Designing a minibinder for a RimI-like acetylase

The target is a ribosomal protein S18 acetylase RimI-like enzyme from Actinomycetes.

Target sequence: MHDDRTTAPTTPAPSSTSLPDGYAFAPVPPTSEEYVRLREISGLSPRTPAQAAGALANSWAWITARTEEGALAAMGRVLGDGTWYFHLADIATDPAHQRQGLGRAVMEHLIARIDEAAPPHPYITLLADPPGQRLYRSLGFVESDPSLGMRLPR

The site centers on the target's strand Y23 to A26 and the loop P27 to T31 that follows it. Nearby lie target E34, the charged stretch R66 to G70, and a helix bearing H109, R113 and E116.

The binder has 73 residues and starts as: DPPLTKKQKENLRVFRKLYKRAAAEGDEEYMRIITLNFLREMLRQAGDRKDSPEEVARKKRRYYRALAEAVAQ

Computed backbone of the complex, before any changes:
Amino acid sequence: MHDDRTTAPTTPAPSSTSLPDGYAFAPVPPTSEEYVRLREISGLSPRTPAQAAGALANSWAWITARTEEGALAAMGRVLGDGTWYFHLADIATDPAHQRQGLGRAVMEHLIARIDEAAPPHPYITLLADPPGQRLYRSLGFVESDPSLGMRLPR
Amino acid sequence: DPPLTKKQKENLRVFRKLYKRAAAEGDEEYMRIITLNFLREMLRQAGDRKDSPEEVARKKRRYYRALAEAVAQ
Repeated sequence: MHDDRTTAPTTPAPSSTSLPDGYAFAPVPPTSEEYVRLREISGLSPRTPAQAAGALANSWAWITARTEEGALAAMGRVLGDGTWYFHLADIATDPAHQRQGLGRAVMEHLIARIDEAAPPHPYITLLADPPGQRLYRSLGFVESDPSLGMRLPR
Repeated sequence: DPPLTKKQKENLRVFRKLYKRAAAEGDEEYMRIITLNFLREMLRQAGDRKDSPEEVARKKRRYYRALAEAVAQ
């Protein structure tokens, strides 16, 4: 809950990049087992171990947040070409660790990574499930009207 | 060489924990994945676009050694 009701400059204030006490970032994917489990407990559609291996190997960037014991608490990844077109995916926080700011910290880290790599006008997209929509709007995401997000069922 | 930054030292601490856990579970592939990813991150944080290939190689050796030392005993 950060209040920006003052007459702030047009440049946004720097966002927090630190995690709460008891968590640390790791610039690595989860294990395949951790990935599959975190998707499941977060209510995301299931993925096979082979699909997990592909996500681990082929994503442009990963970030994970872990407890001091090493347990995976949150994750996020970026698909993209590394130059201008990026898609955020697998933004998930273990229910036992929610409401600690982990989702925001993951998002801010990944957005910063994109901005470092592709400074003139990166195109940054995601598909926002309802629980995450408030967070994403607070980070500046807008609906892509008149463009539609579309999915081909399989 | 300049001393490791606060961020680099934190990365080594996190790397050690993940590496030791993976080793205890016999997950050699994950041990390799995290070693490569932490090396890449340390190089990214310390990188200079003007670095010669020799300087990049020197930083790579330095940071790989730091990772190896972090998990030694």

All structures and binding outcomes described here are computed, and none has been measured. Each mutant is made from, and compared with, the best design so far, called the template.

1. Binder K17, in helix 1, hydrogen-bonds to the backbone of target E68. What does K17R do? Predicted binding is about the same, and the template stays. Arginine keeps the bond and also lies against target E68, E69 and G70, apparently to little benefit.

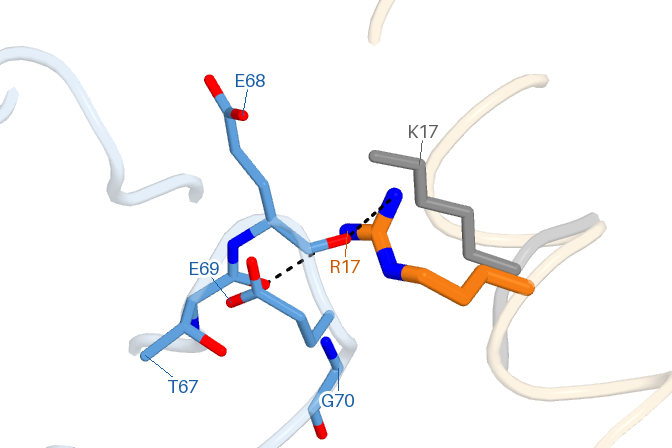
K17R, with the old side chain gray, the new one orange, and target T67, E68, E69 and G70 blue. Only one of the repeated predictions is pictured each time, with dashes for its possible hydrogen bonds; the text goes by what most predictions agree on, which may be fewer bonds.

2. Binder Y30, in helix 2, rests on target P30 and T31 and hydrogen-bonds to target R66 and the P29 backbone. How does Y30N fare? The modelled interaction gets weaker. The mutant cannot be placed reliably, so its contacts offer no explanation.

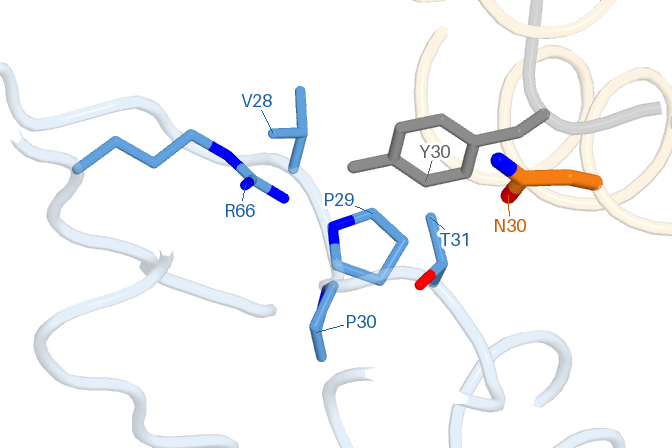
Y30N beside target V28, P29, P30, T31 and R66.

3. Binder L18 touches target R66, binder F38 covers target A26 to V28, and binder E41 meets target P27. What happens with L18D, F38S and E41D together? The mutant is a far poorer predicted binder, with no dependable pose. Lost nonpolar packing is a plausible cause, but no single substitution can be blamed.

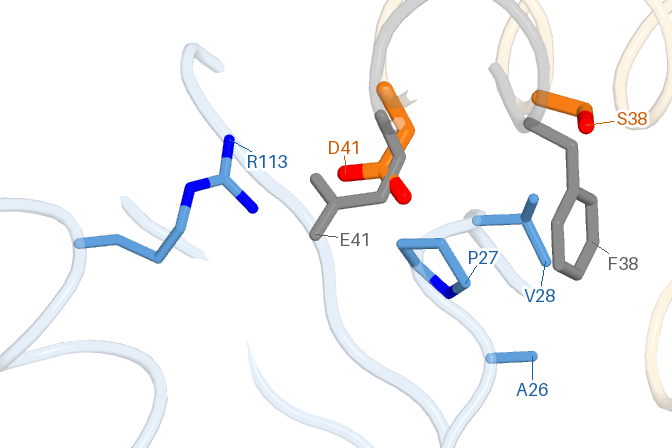
F38S and E41D, overlaid on the template's pose, with target A26, P27, V28 and R113.

4. Binder V14 sits on target A26, while binder L18 and F38 meet target R66 and A26 to V28, respectively. What comes of V14M, L18D and F38V? The set is predicted to weaken binding. Its placement is uncertain, though the altered sizes and added charge may suit this largely nonpolar patch less well.

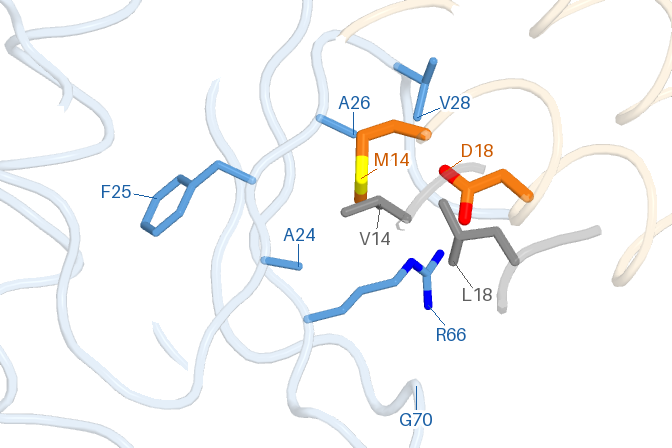
V14M and L18D near target A24, F25, A26, V28, R66 and G70.

5. Binder Y30 reaches target P29 to T31 and R66. What if it shrinks through Y30S? The substitution is predicted to be roughly harmless, but is not kept. Serine makes no lasting contact, and the binder shifts, bringing its F15 and L18 onto target V28 while its R21 leaves target E34. The new packing may offset the losses.

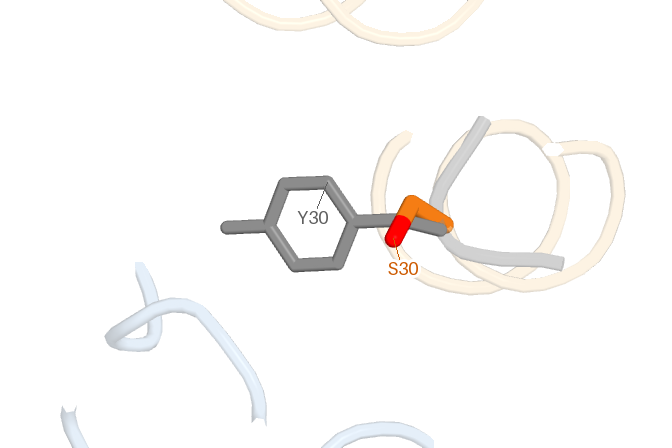
Y30S, with the template overlaid on the new pose and no target residue near enough to draw.

6. Binder I34, in helix 2, leans on target V28. What is the effect of I34E? It is predicted to be very harmful. No reliable pose emerges, but a carboxylate beside valine would probably give up water without gaining a polar partner.

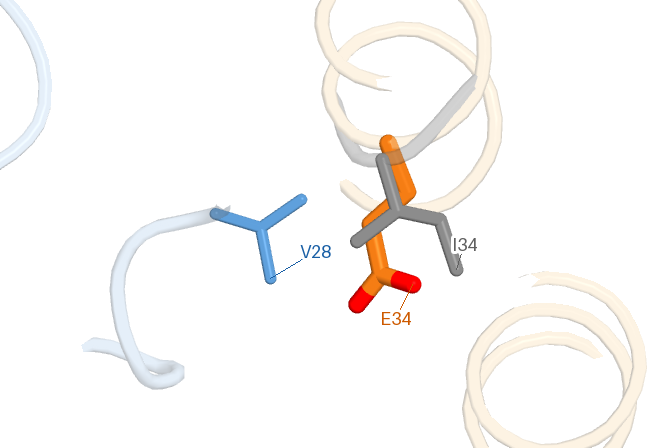
I34E, overlaid on the template's pose, with target V28.

7. Along helix 2, binder Y30 meets target P29 to T31 and R66, binder N37 meets target V28, and binder F38 meets target A26 to V28. How do Y30L, N37L and F38G work out? The modelled interaction gets much weaker. With the pose unresolved, loss of the aromatic rings and crowding at position 37 both remain possible reasons.

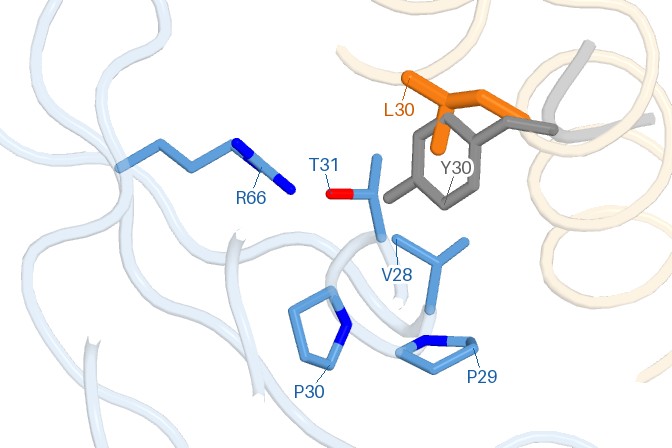
Y30L, overlaid on the template's pose, with target V28 to T31 and R66.

8. Binder Y30 hydrogen-bonds to target R66 and lies along the target's P29 to T31 loop. What does Y30R bring? Predicted binding hardly changes, so tyrosine stays. Arginine bonds to the backbone of target P29 and P30 but sits near the positive R66. In a shifted pose, binder K7 pairs with target E116 and binder R21 loses target E34, so gains and costs may cancel.

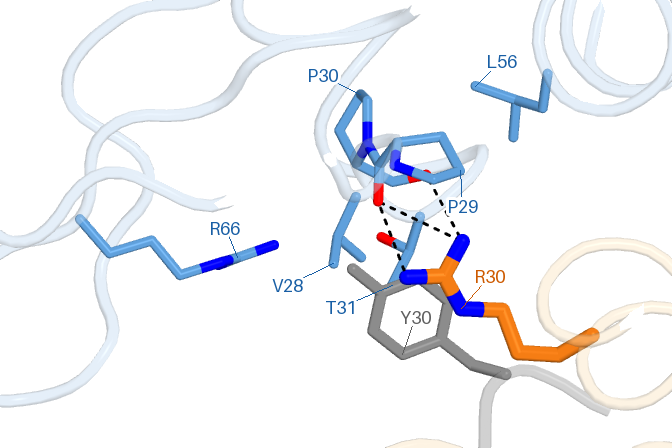
Y30R among target V28 to T31, L56 and R66.

9. Binder N37 presses against target V28. What happens when N37G removes its side chain? The mutant is a far better predicted binder and becomes the template. Glycine only grazes target P27 and V28. Although glycine usually destabilizes a helix, here it may make room for the target loop and spare a polar amide from a nonpolar setting.

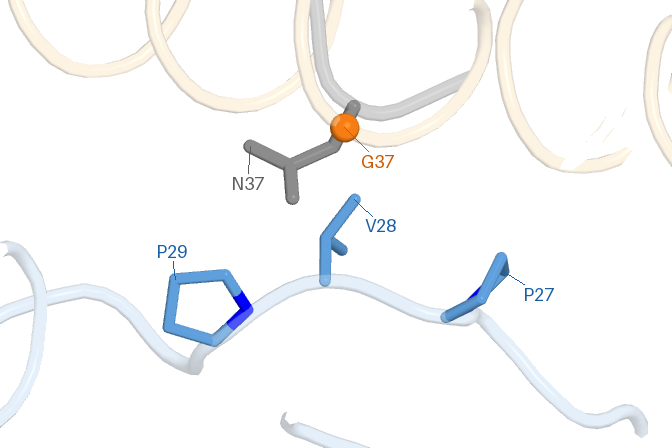
N37G opposite target P27, V28 and P29.

10. Binder N11, in helix 1, has no consistent target contact. Does N11T matter? It is predicted to strengthen binding greatly and is carried forward. Threonine just brushes target A24 and F25, but the binder moves: its K6 pairs with target D21, and its K7 bonds to the backbone of target L19 and P20. Binder Y30 and I34 give up some contacts. The benefit may come from this reseating more than from threonine's own packing.

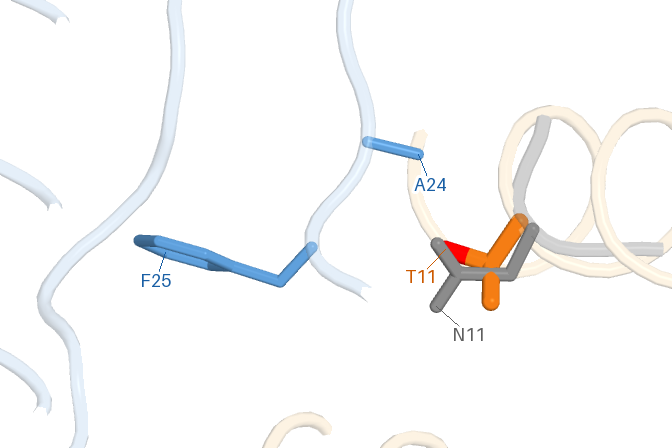
N11T near target A24 and F25, with the template overlaid on the new pose.

11. Binder E10 touches target G22, bonds to its backbone, and sits near the likewise negative target E68. Binder D48, in a loop, and Y64, in helix 3, have no regular target partner. What follows from E10R, D48A and Y64M? The modelled interaction gets stronger, and all three enter the template. Binder R10 stretches along target D21 to A24 and forms salt bridges with target D21 and E68. Binder R49 reaches target E116, while binder K7 loses backbone bonds. The charge reversal is a likely contributor, though it is not tested alone.

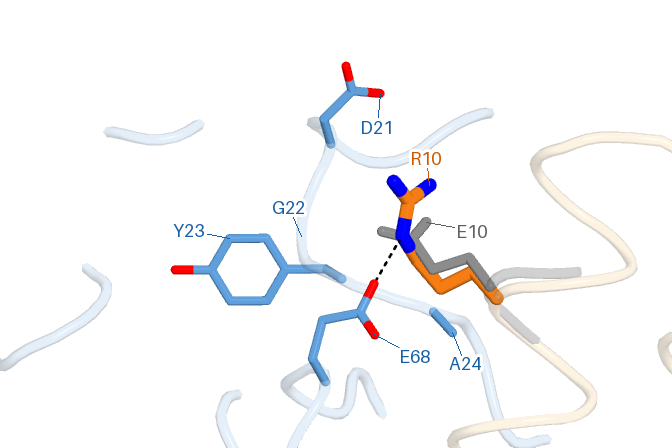
E10R with target D21, G22, Y23, A24 and E68.

12. Binder R44, in helix 2, now bonds to the backbone of target T17 and rests on target F25 and H109. How does R44I compare? It is a poorer predicted binder. Isoleucine scarcely reaches target H109, and binder K6 loses its salt bridge. Arginine's length and hydrogen-bonding tip probably both count here.

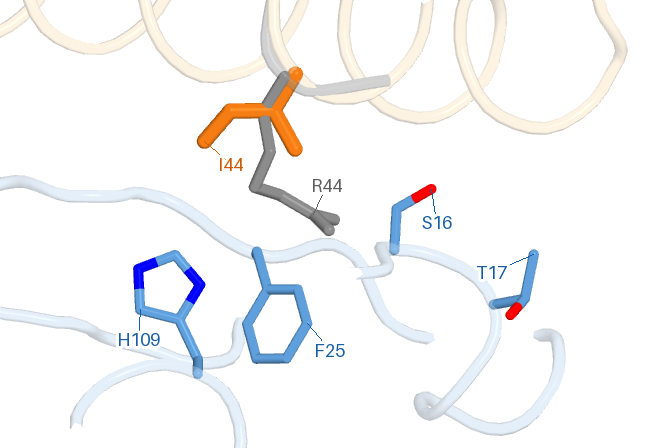
R44I with target S16, T17, F25 and H109.

13. Binder L18 lies against target R66 and G70. What does the larger side chain of L18F do? Predicted binding weakens sharply. Phenylalanine contacts target A26, V28 and R66, but in a different pose, suggesting that the ring does not fit the template's arrangement.

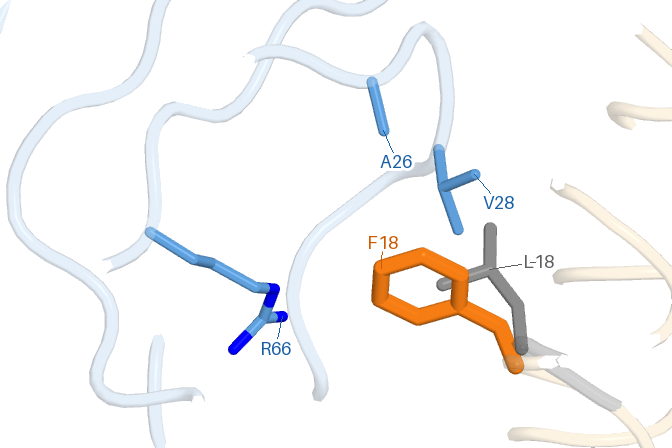
L18F near target A26, V28 and R66, with the template overlaid on the new pose.

14. Binder E41, in helix 2, lies across target F25 and P27. What about E41Y? This is predicted to be very harmful. Tyrosine touches the same residues, but binder K6 loses target D21 and binder R10 stops packing against target D21 and G22. Despite some new packing elsewhere, the bulkier ring seems to unsettle helix 1.

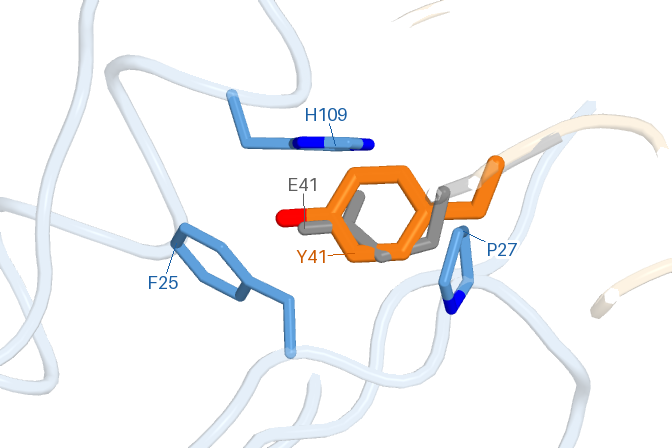
E41Y with target F25, P27 and H109.

15. Binder F15 contacts target A26, binder Y30 holds the target's P29 backbone and T31, and binder I34 skims target V28. Where do F15I, Y30L and I34M lead? They give a much poorer predicted binder. Isoleucine keeps target A26 and methionine settles on target V28, but leucine finds no steady partner and binder I33 leaves target P29. A looser hold on that loop may contribute, though the substitutions cannot be separated.

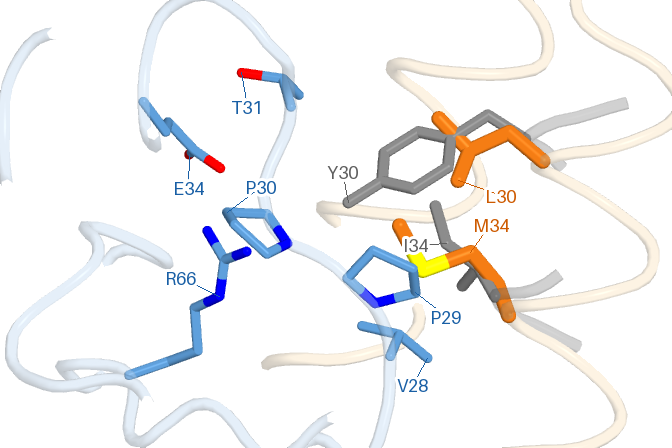
Y30L and I34M with target V28 to T31, E34 and R66.

16. Binder R40, in helix 2, touches target P27 and the similarly charged R113. Does R40Y change things? The modelled interaction stays about level, and the template is unchanged. Tyrosine keeps both contacts without the charge, and binder E41 and R44 gain hydrogen bonds to target H109. The contacts do not explain why no gain follows.

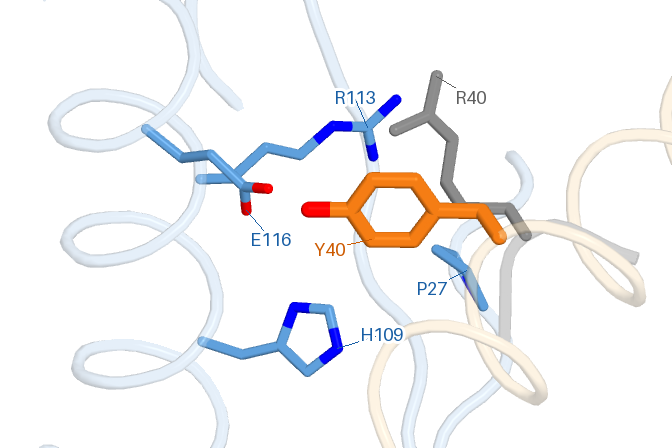
R40Y with target P27, H109, R113 and E116.

17. Binder V14 now nestles among target A24, R66 and E68. Binder R21 pairs with target E34, and binder R40 meets target P27 and R113. What results from V14N, R21A and R40Q? Together they are predicted to weaken binding greatly. Asparagine bonds to the backbone of target F25, the other two positions disengage, and the pose shifts. Lost packing and lost salt bridges may share responsibility.

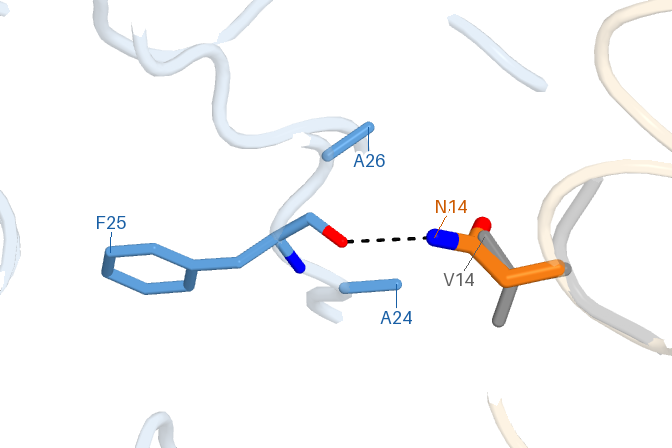
V14N near target A24, F25 and A26, with the template overlaid on the new pose.

18. Binder K17 bonds to the backbone of target E68 and leans on target E69. What does trimming it with K17A do? The substitution is predicted to be essentially harmless, though it is not adopted. Alanine only brushes target E69 and G70, and binder K6 loses its salt bridge. As with K17R, this position appears to matter little.

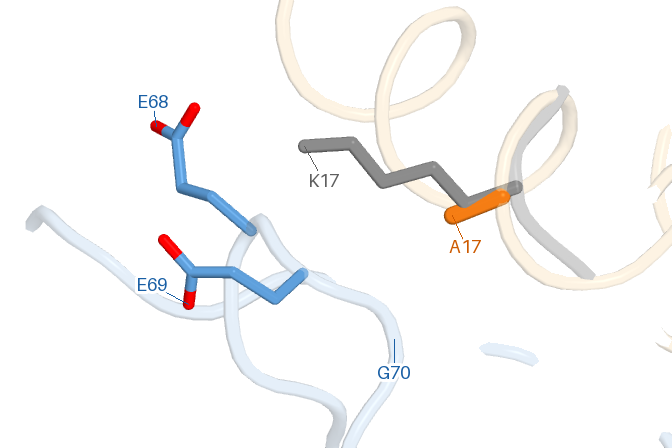
K17A with target E68, E69 and G70.

The best design is mutant 11, which carries E10R, N11T, N37G, D48A and Y64M. It is a far better predicted binder than the start, and its interface is modelled with confidence.

Final sequence: DPPLTKKQKRTLRVFRKLYKRAAAEGDEEYMRIITLGFLREMLRQAGARKDSPEEVARKKRRYMRALAEAVAQ

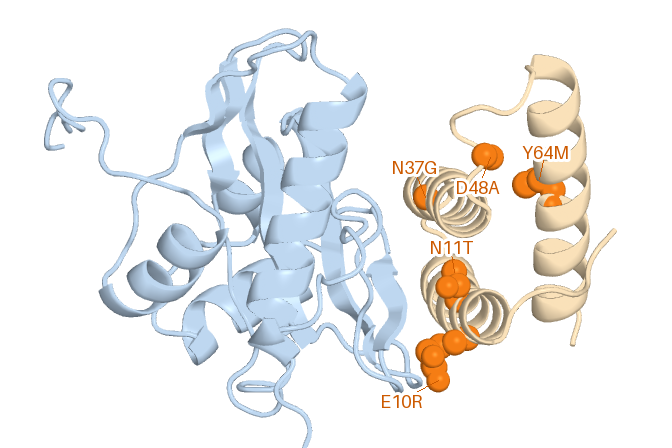
The final complex, with the target pale blue, the binder pale orange, and side chains that differ from the start as orange spheres.

For this target, the predictions favor two helices fitted closely around the strand and loop from Y23 to T31. The clearest gains come from small binder residues, glycine at 37 and threonine at 11. In helix 1, the favored design sets positive side chains against target acids: K6 and R10 toward target D21, R10 and R13 toward target E68, and R21 toward target E34. Binder V14, F15 and L18 supply nonpolar packing. In helix 2, binder I33 covers target V28 and P29, binder E41 lies on target F25 and P27, and the long binder R44 reaches the target's T17 backbone.

Binder positions 17 and 40 tolerate the single substitutions tried, while in the starting design position 30 accepts serine or arginine but not asparagine. The predictions argue against aromatic bulk at binder 18 or 41, a negative charge at 34, and a shorter nonpolar side chain at 44. They also lean toward keeping binder F38, since every mutant lacking it fares worse, though always with other substitutions present.